Scientist: How does a minibinder grip a site that mixes greasy side chains, exposed backbone and charged groups? The target is a Trm112 family protein from Gammaproteobacteria.

Target sequence: MKSEIISILRCPHTGEELTLFLLKDYKNRQNNNLENKLNIIKKHCVLNQLSKVLYNSSLTFLYPVIDEIPMLDPSKAIPIGSNS

Starting binder: GEKKALEILRKSHEKIYKEVKRYPMTEEEIEKIAKKNVSPDVEFKIEERGKFLFVIERVKGTNYYSIIIFYEENGRWKPVALMIGRNEYPYFQ

Colleague: Every structure and binding change here is a computational prediction, not an observation. Initially, binder Leu82 and Ile84 pair their backbone with target Pro70 and Leu72. Binder Phe52, Phe54, Ile69, Tyr71 and Val80 cover the target helix around Ile5 and Ile8, while binder Arg10 forms a salt bridge with target Asp73.

Scientist: What if the binder changes lysine 51 to asparagine, valine 80 to tryptophan and leucine 82 to isoleucine?

Colleague: Computed binding goes down sharply. Originally Lys51 pairs with target Glu4, Val80 meets target Ile5, and Leu82 lies against target Ile69 and Met71. The mutant has no reliable placement, so the cause is uncertain.

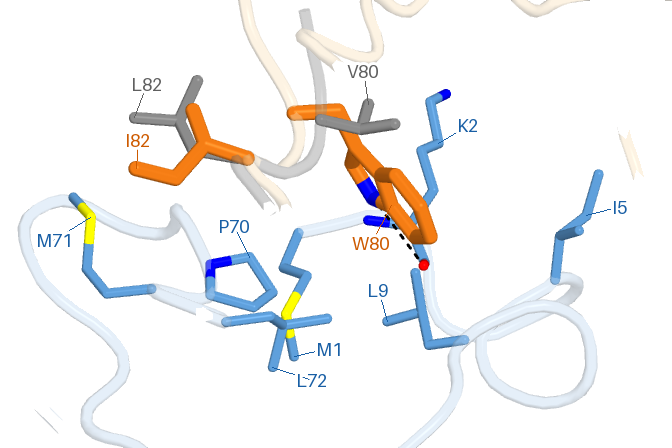
Valine 80 to tryptophan and leucine 82 to isoleucine near target Ile5 and Met71, with old side chains gray, new ones orange and target residues blue. Throughout, dashed lines are the polar contacts of just the one model drawn; some don't hold up in repeat predictions, and the text doesn't count them.

Scientist: And valine 80 to tryptophan with methionine 83 to phenylalanine and tyrosine 89 to aspartate?

Colleague: Again computed binding goes far down, with no dependable pose. Beforehand, Met83 touches target Leu72, and Tyr89 target Arg10 and Gly15. Both mutants share Trp80, which suggests crowding without proving it.

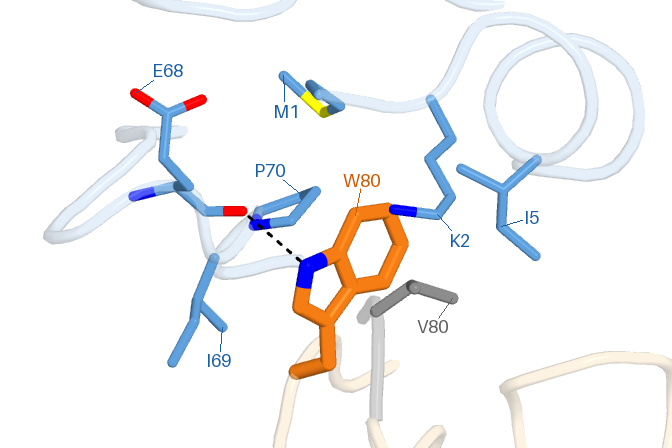
Valine 80 to tryptophan near target Lys2, Ile5 and Ile69.

Scientist: Proline 79 to isoleucine and leucine 82 to methionine?

Colleague: Computed binding holds about level, so the start remains the running best. Either residue at 79 only grazes target Ile69. Met82 keeps the backbone hydrogen bonds but leaves target Met71, which binder Tyr17 picks up, perhaps compensating.

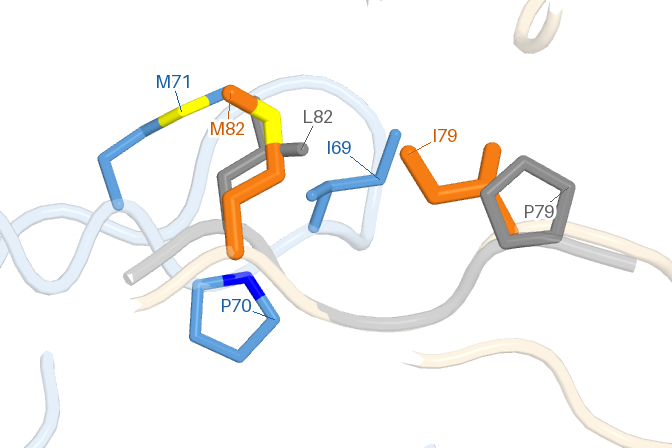
Leucine 82 to methionine and proline 79 to isoleucine beside target Ile69, Pro70 and Met71.

Scientist: How about arginine 10 to tyrosine, tyrosine 71 to lysine and arginine 86 to methionine?

Colleague: Computed binding goes down. Tyr10 offers target Asp73 a hydrogen bond in place of the salt bridge. Lys71 loses the ring's contacts with target Lys2, Glu4 and Ile5. Either could matter, whereas Arg86 has little contact to lose.

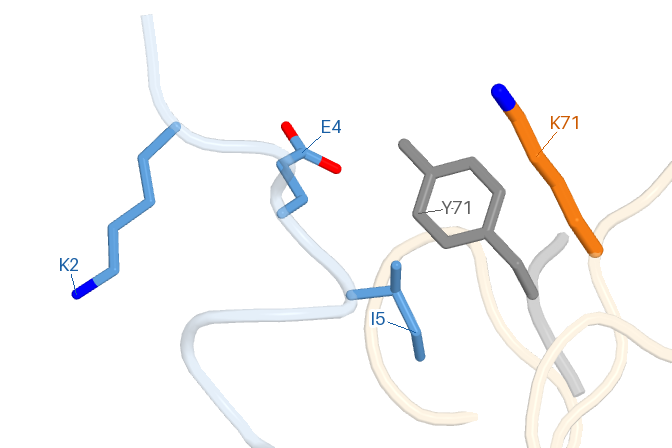
Tyrosine 71 to lysine beside target Lys2, Glu4 and Ile5.

Scientist: Valine 80 to proline and isoleucine 84 to leucine?

Colleague: They send computed binding steeply down, and no convincing complex emerges. Proline may distort the binder strand that pairs with the target, but replacing Ile84, which sits against target Asp73, could contribute.

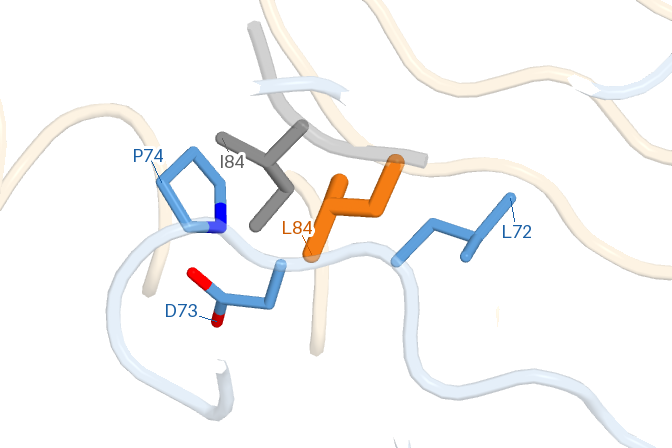
Isoleucine 84 to leucine near target Leu72, Asp73 and Pro74.

Scientist: What about valine 80 to methionine and tyrosine 89 to glutamine?

Colleague: Computed binding goes down a long way. Met80 keeps target Ile5 and adds target Lys2, while Gln89 abandons target Arg10 and Gly15. The cost may come from losing the ring, or valine's compact, strand-favoring shape.

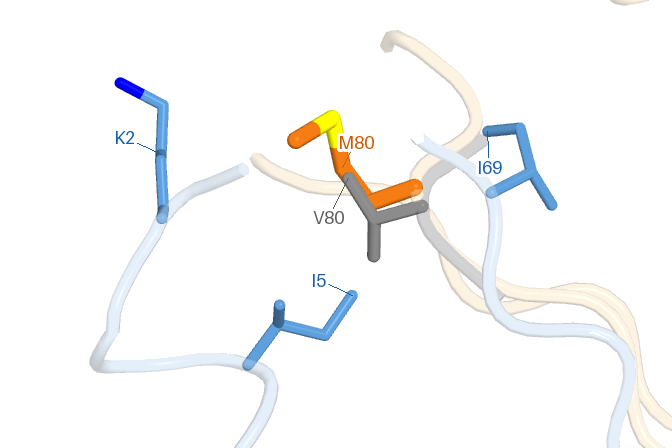
Valine 80 to methionine near target Lys2, Ile5 and Ile69.

Scientist: Leucine 6 to phenylalanine and glutamate 88 to arginine?

Colleague: Computed binding goes up, making this the running best. Unlike leucine, Phe6 rests on target Pro74, and aromatic faces generally suit proline rings. Position 88 has no lasting contact either way, though its charge reversal could also help.

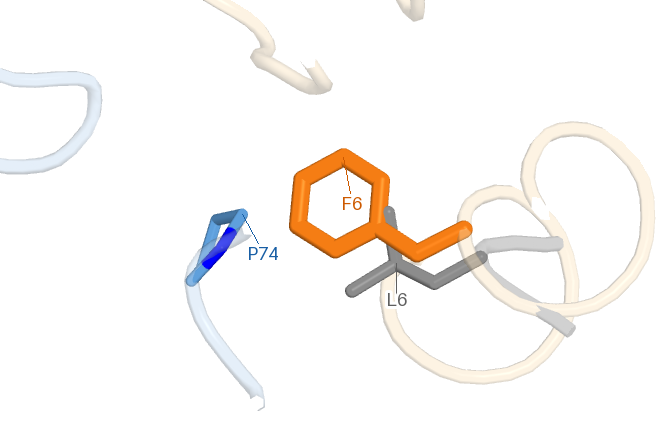
Leucine 6 to phenylalanine beside target Pro74.

Scientist: On that background, lysine 51 to arginine, phenylalanine 52 to leucine and phenylalanine 54 to leucine?

Colleague: Computed binding goes down heavily. Leu52 merely brushes target Ile5 and Ile8, and Leu54 loses target Ile8. Position 51 only skims target Glu4 before and after. Leucines are probably too small to replace both rings.

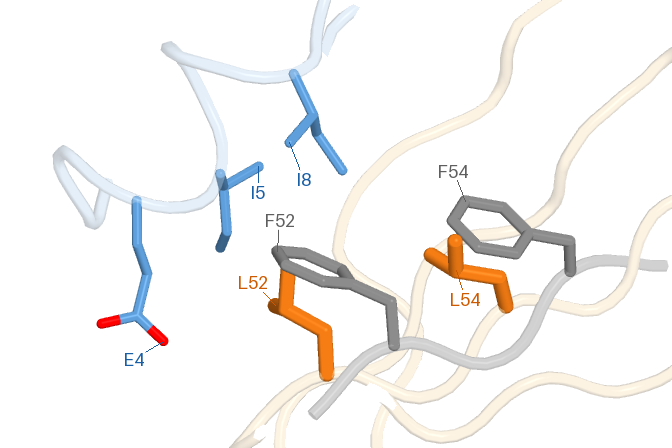
Phenylalanines 52 and 54 to leucine near target Glu4, Ile5 and Ile8.

Scientist: Histidine 13 to glutamine, glutamate 27 to lysine and arginine 86 to proline?

Colleague: Computed binding goes up, and all three substitutions carry forward. Among them only Pro86 reaches the target, faintly, at its Pro12. However, binder Pro90 now meets target Arg10, and binder Tyr91 target Ile8, so proline may be organizing the loop.

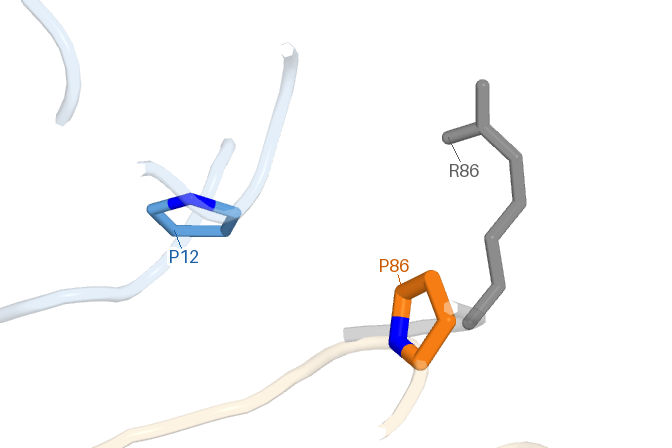
Arginine 86 to proline near target Pro12.

Scientist: Take isoleucine 69 to threonine, alanine 81 to valine and leucine 82 to tyrosine.

Colleague: Here computed binding goes down. The smaller, polar Thr69 nearly loses target Ile8. Val81 trades target Pro70 for target Leu9 and Leu72, and Tyr82 keeps its backbone bonds but releases target Ile69. A poorer hydrophobic fit is plausible.

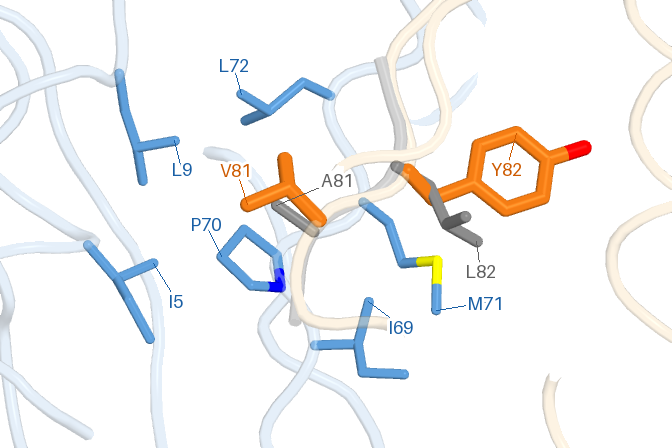
Leucine 82 to tyrosine and alanine 81 to valine near target Leu9, Met71 and Leu72.

Scientist: Phenylalanine 6 to lysine and tyrosine 71 to asparagine?

Colleague: That pair takes computed binding down. Lys6 hardly reaches target Pro74, and Asn71 loses the hydrogen bond to target Glu4 and most nearby packing. Binder Pro90 and Tyr91 lose their contacts too. These polar replacements seem to lack the rings' broad surfaces.

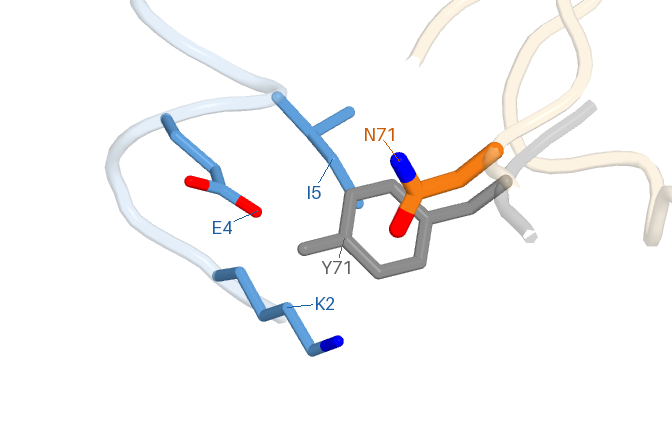
Tyrosine 71 to asparagine beside target Lys2, Glu4 and Ile5.

Scientist: What follows from arginine 10 to lysine, phenylalanine 52 to aspartate and leucine 82 to valine?

Colleague: Computed binding goes down sharply, with no trustworthy pose to inspect. The old contacts suggest Asp52 would put negative charge beside target Glu4 and two isoleucines, but the shorter Lys10 and Val82 may share responsibility.

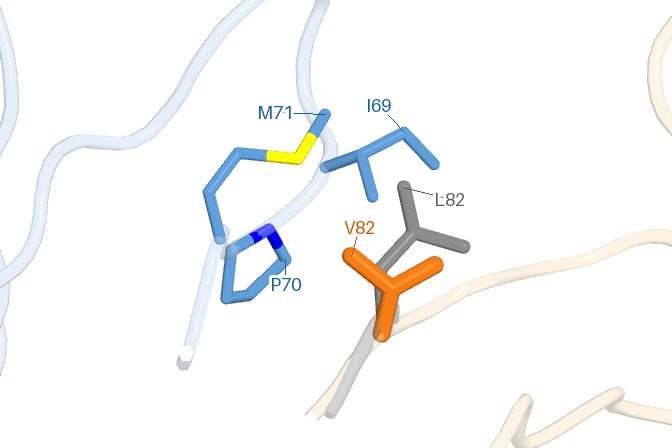
Leucine 82 to valine near target Ile69, Pro70 and Met71.

Scientist: Alanine 81 to tryptophan and leucine 82 to methionine?

Colleague: Computed binding goes far down, and the binder's position is unresolved. Since Met82 is tolerated in an earlier mutant, suspicion falls on Trp81, probably too bulky for alanine's place against target Pro70.

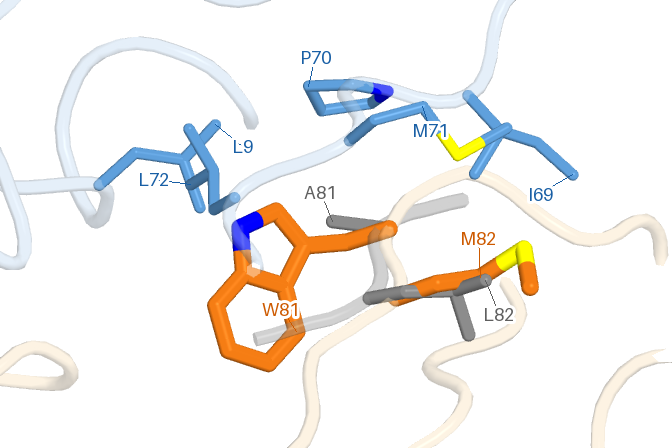
Leucine 82 to methionine and alanine 81 to tryptophan near target Leu9, Pro70 and Leu72.

Scientist: Lysine 21 to arginine and methionine 83 to arginine?

Colleague: Computed binding is essentially unchanged, and neither is kept. Arg21 gains a salt bridge to target Asp67, while Arg83 retains target Leu72 and adds target Pro12. The cost of stripping water from charged groups may offset those gains.

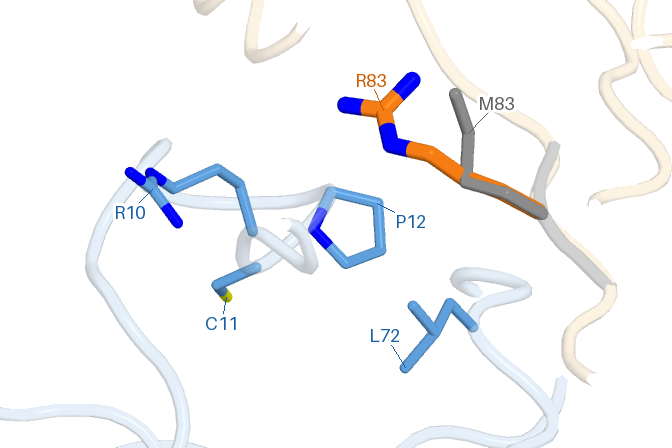
Methionine 83 to arginine near target Pro12 and Leu72.

Scientist: And arginine 10 to tryptophan with isoleucine 84 to phenylalanine?

Colleague: Computed binding goes down greatly. Trp10 forfeits the salt bridge to target Asp73 and the hydrogen bond to target Ser75. Phe84 keeps its backbone bond but loses target Pro74, and binder Tyr71 slips off target Ile5. Either substitution could be responsible.

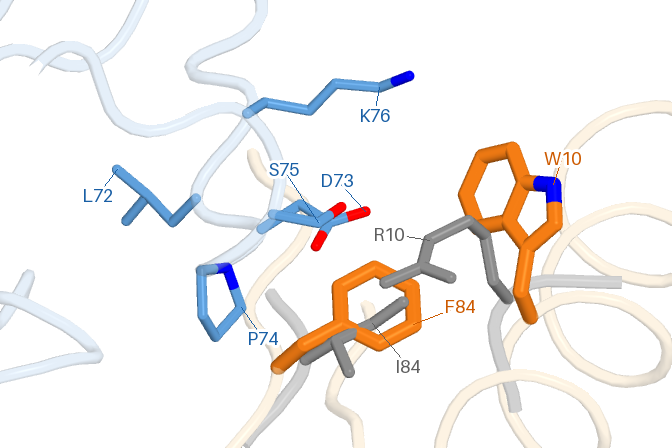
Isoleucine 84 to phenylalanine and arginine 10 to tryptophan near target Asp73, Pro74 and Ser75.

Scientist: Glutamate 47 to lysine and isoleucine 67 to alanine?

Colleague: Computed binding goes up, giving a new running best. Neither position holds a target contact before or after. Elsewhere, binder Pro86 settles against target Cys11 and Pro12, and binder Tyr89 hydrogen-bonds to the backbone of target Ile8, though binder Pro90 leaves target Arg10. The effect appears indirect, and the contacts don't reveal its route.

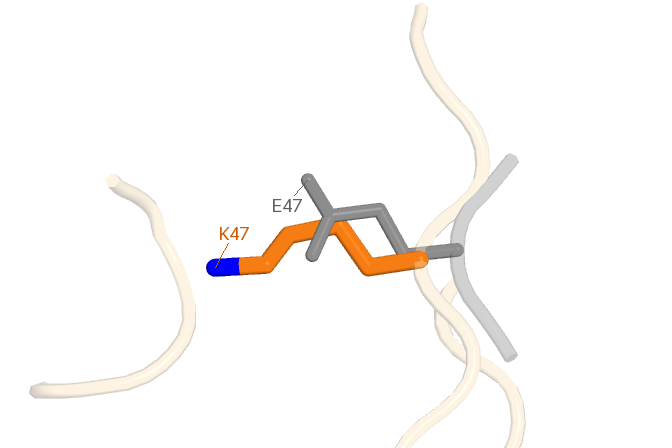
Glutamate 47 to lysine, with no target residue near enough to draw.

Scientist: Which design is best overall?

Colleague: That mutant, with computed binding far above the start. It carries Phe6, Gln13, Lys27, Lys47, Ala67, Pro86 and Arg88.

Final binder: GEKKAFEILRKSQEKIYKEVKRYPMTKEEIEKIAKKNVSPDVEFKIKERGKFLFVIERVKGTNYYSAIIFYEENGRWKPVALMIGPNRYPYFQ

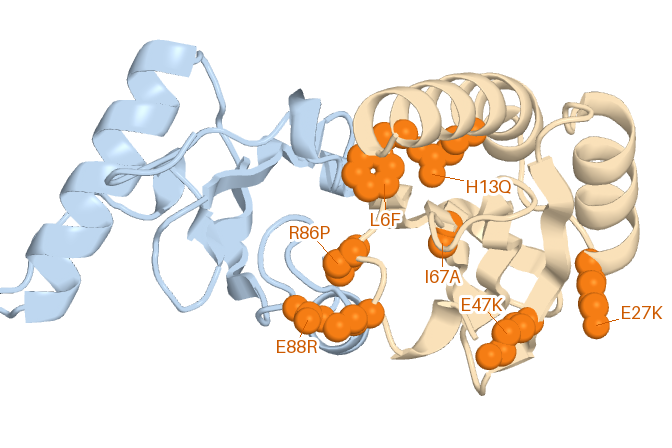
The final complex, with the target pale blue, the binder pale orange and side chains that differ from the start as orange spheres.

Scientist: So what does this target want from a binder?

Colleague: The predictions favor a binder strand paired through positions 82 and 84 with target Pro70 and Leu72, carrying compact Val80 and Ala81, leucine or methionine at 82, and Ile84. They favor binder aromatics at 52, 54 and 71, plus Ile69, over the target helix bearing Ile5 and Ile8. Binder Arg10 suits target Asp73 and Ser75, binder Phe6 covers target Pro74, and the binder loop with Pro86, Tyr89 and Tyr91 extends contact from target Ile8 toward Pro12.

They disfavor bulk at binder 80 or 81, proline at 80, smaller or polar replacements for the aromatics, and losing Arg10. Because the substitutions come in groups, each preference remains an inference.